# Side-chain replacements in a minibinder against prefoldin subunit 4

## Sequences and site

Target, prefoldin subunit 4 from Sarcocystidae (possibly a single domain of the protein): MDVDVTEEAQKRICRFSSLNHTFVDLESRIEKLSDDIRTLRDAQEEVMIAINPEDVMLKVGECFAAVDTETAEEVLERQLAEKQKLLGDCKEQLEATKTEMTELKAKLYGEFGDRINLDK

Starting binder, 93 residues: SSSSSSSSSSEDKKERRRLRSKLRKASQEALRLLEDIKENKDLTEDQEERIKKIFDEDPEVFKSSDDFSISELRRFFDRMEDAVEELEEIKNQ

Here is the predicted structure of the unmutated complex.
Amino acid sequence: MDVDVTEEAQKRICRFSSLNHTFVDLESRIEKLSDDIRTLRDAQEEVMIAINPEDVMLKVGECFAAVDTETAEEVLERQLAEKQKLLGDCKEQLEATKTEMTELKAKLYGEFGDRINLDK
Amino acid sequence: SSSSSSSSSSEDKKERRRLRSKLRKASQEALRLLEDIKENKDLTEDQEERIKKIFDEDPEVFKSSDDFSISELRRFFDRMEDAVEELEEIKNQ
């Protein structure tokens, strides 16, 4: 017997595919943010051990700023806090995405059994 | 006896100190403007993008200004002054 695909099932399949794309994008963003955080923490350590605490240079965007260690620490701490917040938000979105994908997968496998494969 | 021939090295040292002092003052002004903007202004997406190009990318730490030539320090100062002007424009929009 051929599988009858309702319009509702088609919407669930399309939704699942869209969520999978979002999931992959979120994983990529989380990896990038994690790398950024590691880089910022390394920069914080370099500021802490600076030989000349009144003569630190930061490349920030298109600019090179001349600062002391106190100012450099403030800049780095602000950037780190922003990255950590974004990482937390991305991880929350990833969990929500995974939960909805799991729910859709369960509904589709319950309706179609082994005639459908949503594992990639 | 003849005078010392170290005058160019001494003048380079003075010029580096002058440029470093100028760059430090401009850097402090840009950071002050950025903080003021972020505290007192709701930014448009365009304004946020412009600020990100100036100051909001991941910082890279360098040892000191001695790692750069006088020509580079002059270029850094000029770019920082342009950033101060751009931040002033954003603040006044």

The target site comprised two strands, spanning V56 to V67, and the helices beside them. Binder helices 1 and 3 lay against the strands, while a loop and short strand following binder helix 2 ran alongside target M57 to K59. All structures were computer models, and every effect on binding was estimated from them, not measured. Each mutant was built from and compared with the reference, the best design up to that point.

## Contacts around the target's strands

L23V/D58N/F68Y gave a large predicted loss. In the reference, binder L23 and F68 both packed on target M57, and binder D58 formed a salt bridge with target K83. The mutant could not be docked reliably, so shortened packing, an added hydroxyl and the missing charge all remained possible causes.

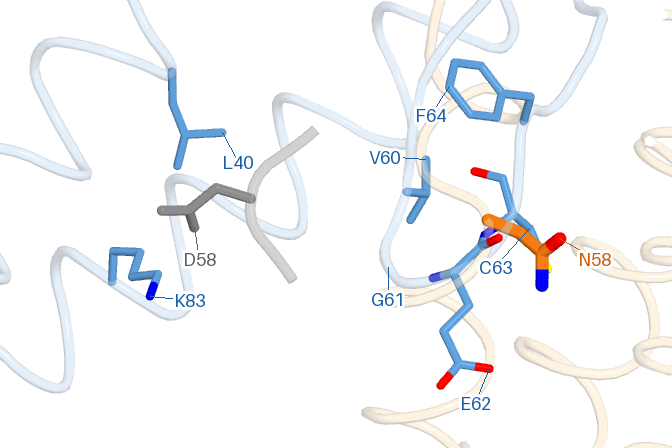
D58N overlaid on the reference pose near target L40, V60 and K83, with the old side chain gray, the new one orange and target residues blue. Only one of the repeated predictions is pictured each time, with dashes for its possible hydrogen bonds; a bond that most other predictions lack is treated as absent in the text.

K53R/D56S/F62Y left predicted binding essentially unchanged. Binder R53 kept the backbone hydrogen bond to target E62, and binder Y62 paired with target M57 and packed on M57 and F64 as the phenylalanine had. New hydrogen bonds from binder S56 to target G61 and Q79 brought no net benefit.

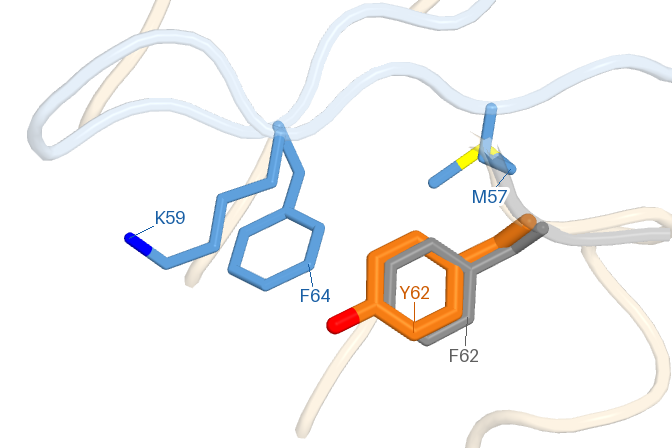
F62Y beside target M57, K59 and F64.

A large loss was predicted for L23R/S65G/M80Y, and no trustworthy pose emerged. Binder L23 had rested on target M57 and A66, S65 had hydrogen-bonded to target D55, and M80 had covered target A65. Charge or extra bulk may have suited these nonpolar contacts poorly, and glycine may have loosened the loop.

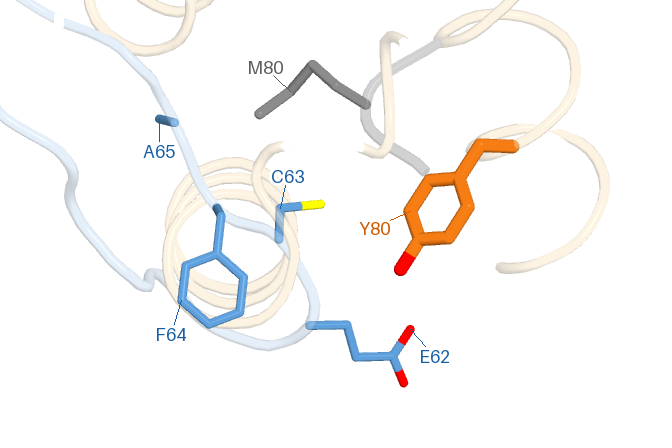
M80Y superimposed on the reference pose, with target E62, C63, F64 and A65.

E57N/F62A/S64N produced a predicted loss. Binder position 57 gave up its backbone bond to target Q79, while position 64 remained marginal. Binder A62 moved from target M57 and F64 to E46, and binder K63 took over the backbone pairing with M57. Alanine probably offered too little surface to compensate for the departed ring.

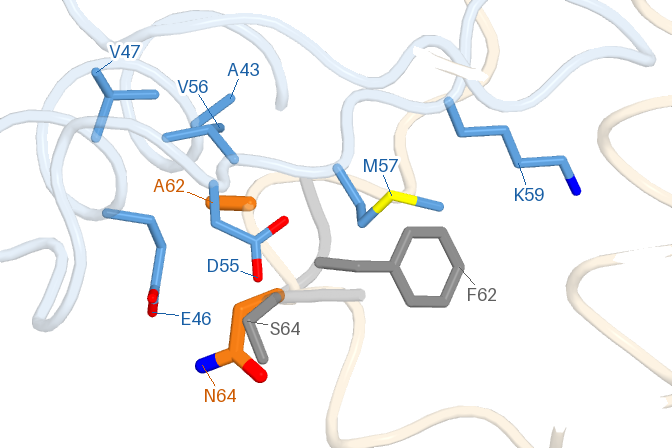
F62A and S64N among target A43, E46, V47, D55 and M57.

For S27L/F68L, the predicted loss was large and the binder's placement uncertain. Binder S27 had sat against target A65 and hydrogen-bonded to the backbone of A66, a bond that a leucine side chain cannot make. The other replacement removed a ring from target M57 and F64.

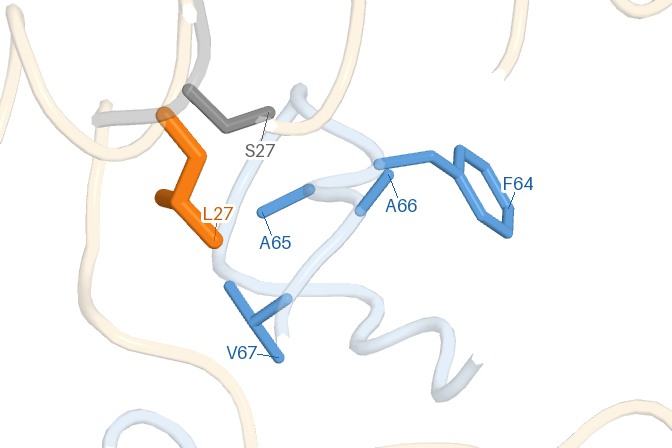
S27L placed on the reference pose against target F64 through V67.

F55A/R79P also showed a large predicted loss without a dependable pose. Binder F55 had packed on target V60, and binder R79 had formed a salt bridge with target E62 and touched C63. Besides removing these side chains, the mutant put a proline into helix 3, which could have distorted it.

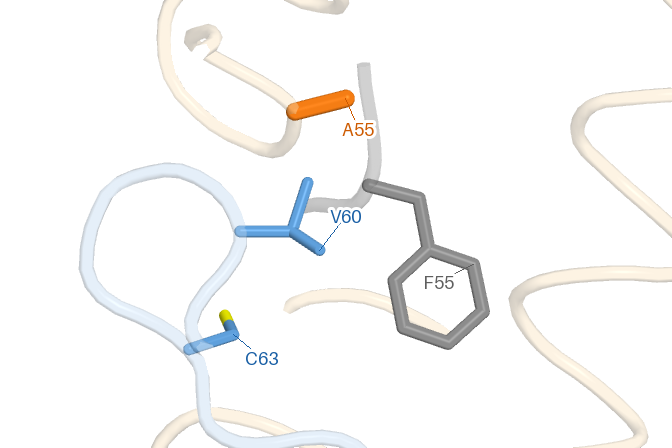
F55A with target V60 and C63.

L23Y/D66E/R79Y led to a large predicted loss, again with no clear binding mode. Tyrosine added bulk where binder L23 had met target M57 and A66, and removed the charge that binder R79 had offered target E62. D66E retained a negative charge at a position close to target D55.

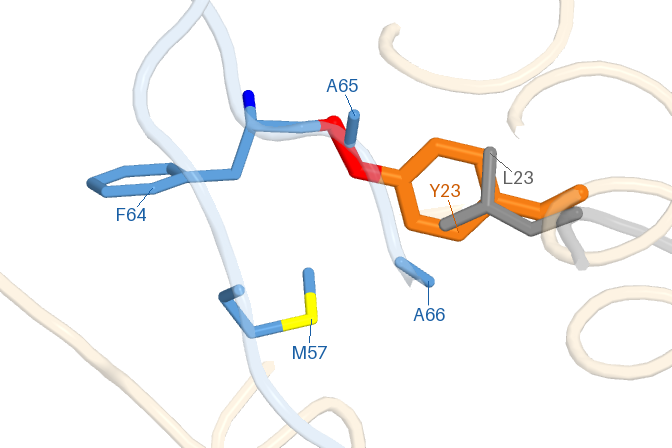
L23Y near target M57, F64, A65 and A66.

## The binder's central loop and strand

Q47E/E60L resulted in a predicted loss. Binder position 47 stayed off the interface. L60 packed on target L40 but ceded its backbone pairing with target K59 to binder V61, which left target A43 and E46. Binder P59 also lost target L76, so the added hydrophobic contact appeared to come at its neighbours' expense.

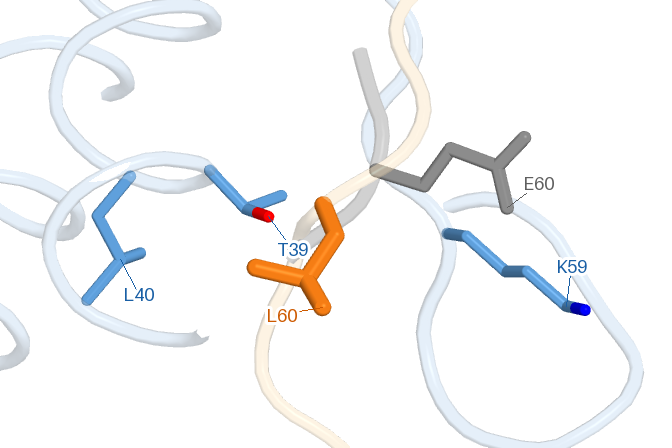
E60L with target T39, L40 and K59.

E35F/E60S/F62V yielded a predicted gain and became the reference. The pose shifted, and binder F35, replacing a glutamate with no stable contact, lay on target E74, V75 and R78. These offered a ring both a nonpolar side chain and the aliphatic stems of charged ones. Binder S60 hydrogen-bonded to target Q79 and the K59 backbone, while V62 packed on target A43 and E46 instead of M57 and F64. Binder E39 gained a salt bridge with target R78, and binder D58 moved away from the like-charged target D36, though it lost K83. No single replacement could be credited.

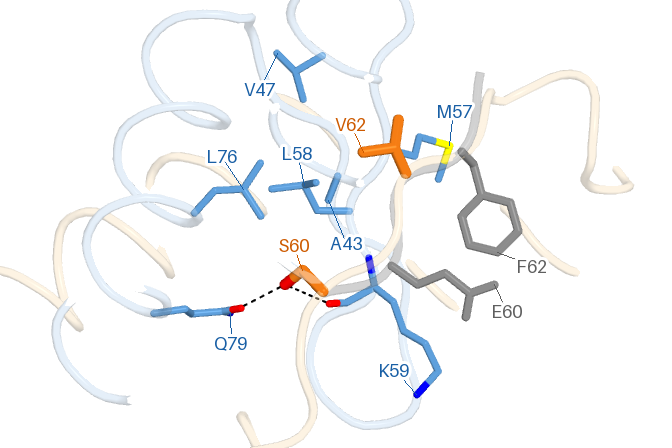
E60S and F62V among target A43, V47, M57, K59 and Q79.

With Q28D/D66L/F76E, a large loss was predicted and the pose was unresolved. Binder Q28 had touched target T71, and binder F76 had covered target M57, C63 and F64. Placing a carboxylate on that hydrophobic patch plausibly outweighed any relief from removing the charge of binder D66 near target D55.

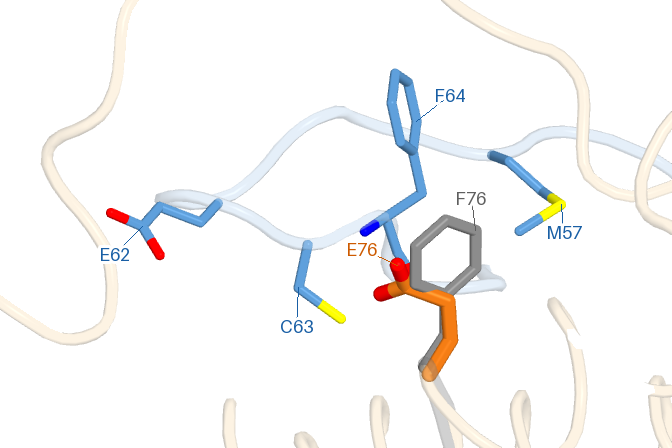
F76E overlaid on the reference pose beside target M57, E62, C63 and F64.

K63F/S65A brought a predicted gain and was carried forward. Binder F63 retained the lysine's backbone pairing with target M57 and its contact with F64, and added packing on K59. An uncharged ring presumably suited the stem of that target lysine better than another positive side chain. Binder A65 lacked the serine hydroxyl but paired backbone to backbone with target D55 and packed on D55 and M57. Elsewhere, binder R20 and I54 gained hydrogen bonds to the backbone of target E54 and E62, respectively.

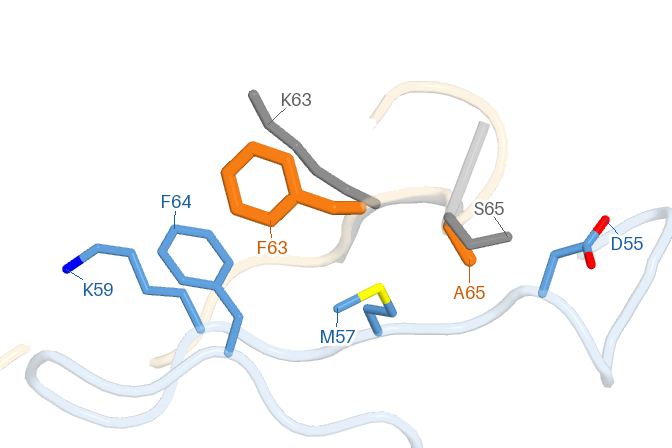
K63F and S65A along target D55, M57, K59 and F64.

## Helix 1 and the central segment

S27A/F35Q/S60N caused a large predicted loss. Binder A27 still touched target A65 but lost the hydrogen bond to A66. Q35 made no lasting contact where the ring had covered target E74, V75 and R78. Binder N60 kept the bond to target K59 and its own backbone bond to Q79, but not the serine's side-chain bond to Q79.

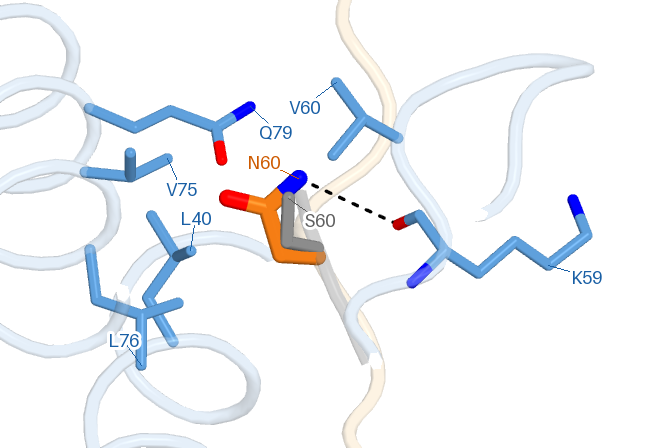
S60N surrounded by target L40, K59, V60, L76 and Q79.

The prediction for L23I/F35D/F63M was a loss. Binder I23 added contact with target M57, whereas M63 no longer packed on target K59. Binder D35 formed a salt bridge with target R78, but the ring's packing and the bridge from binder E39 disappeared. Exchanging aromatic surface for a relocated ion pair seemed a poor trade.

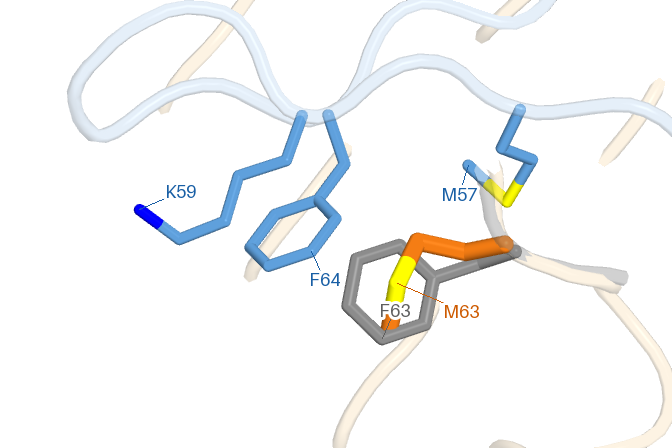
F63M against target M57, K59 and F64.

E39D/D56G/E57D registered a predicted gain and replaced the reference. The shorter acids preserved existing contacts: binder D39 bridged to target R78, and the D57 backbone bonded to target K83. G56 removed a negative charge close to target E62, and binder F55 gained a backbone hydrogen bond with target G61. Reduced repulsion and added flexibility were plausible explanations, although D56G was not tested alone, and the earlier mutant containing D56S had been neutral.

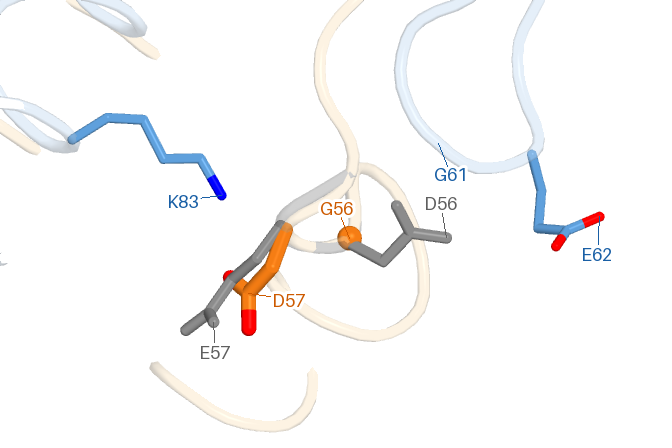
E57D and D56G near target G61, E62 and K83.

S27M/I54V/F76Y incurred a large predicted loss. Binder M27 reached target V60, C63, A65 and V67, but lost the bond to A66, and binder R24 lost its bond to target E54. V54 maintained backbone pairing with target E62, while Y76 kept target F64 but not M57. The wider reach of methionine probably came with displacement of helix 1.

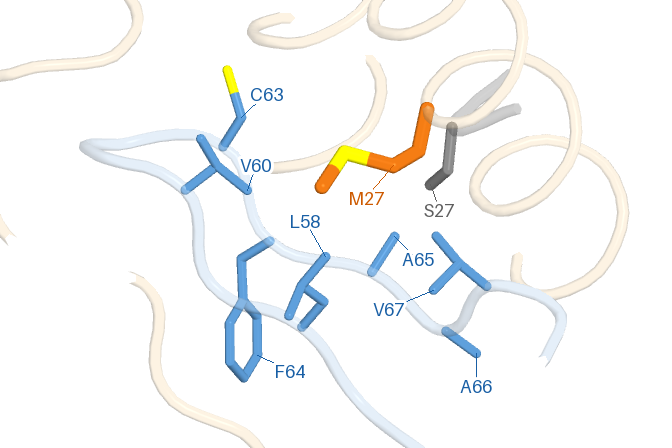
S27M among target V60, C63, A65, A66 and V67.

R20T/F35W/P59G showed a predicted loss. Binder T20 lost the arginine's hydrogen bond to target E54 and salt bridge with D55, and G59 only grazed target D36, T39 and L40, where proline had packed. Binder W35 touched the same residues as phenylalanine, so the contacts pointed more toward the two shortened side chains.

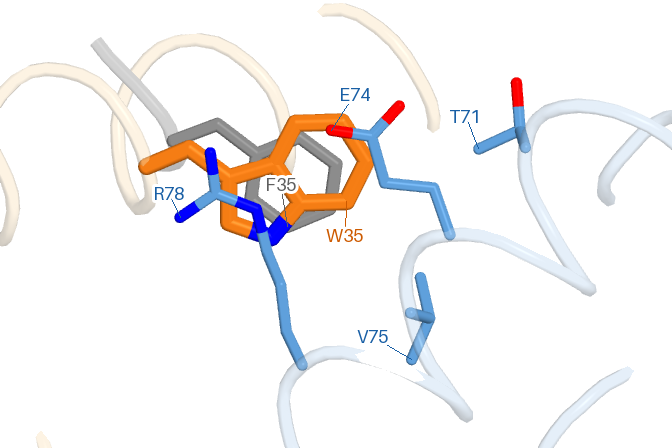
F35W over target T71, E74, V75 and R78.

## The assembled complex

The best design overall carried E35F/E39D/D56G/E57D/E60S/F62V/K63F/S65A. It showed a large predicted gain over the starting binder, and its interface was modelled with confidence.

Final binder: SSSSSSSSSSEDKKERRRLRSKLRKASQEALRLLFDIKDNKDLTEDQEERIKKIFGDDPSVVFSADDFSISELRRFFDRMEDAVEELEEIKNQ

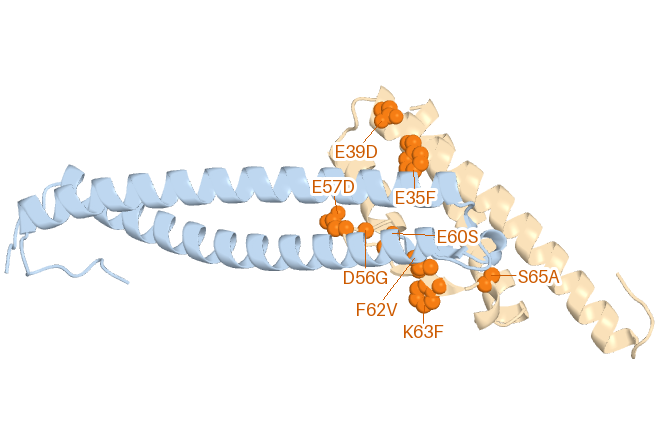
The whole final complex, with the target pale blue, the binder pale orange and side chains that differ from the start shown as orange spheres.

## What the target wants

Because every mutant combined replacements, preferences at individual positions were inferences. The predictions favored backbone pairing along the target's strands, with binder positions 61, 63 and 65 meeting target K59, M57 and D55, and positions 54 and 55 meeting target E62 and G61. Binder F63, F68 and F76 covered the hydrophobic patch around target M57 and F64, with L23 and M80 packing nearby. On the target's helices, the favored partners were phenylalanine at binder position 35, proline at 59 and valine at 62.

The preferred polar groups were serine at binder position 27 for the target A66 backbone, serine at 60 for target Q79, arginine at 20 for target E54 and D55, and an acid at 39 for target R78. Small uncharged residues suited binder positions 56 and 65, although glycine at 65 appeared only in a mutant with a large predicted loss. The predictions argued against replacing binder S27 or L23, putting polar groups in place of F35 or F76, stripping side chains from R20, F55 or P59, and introducing proline into helix 3.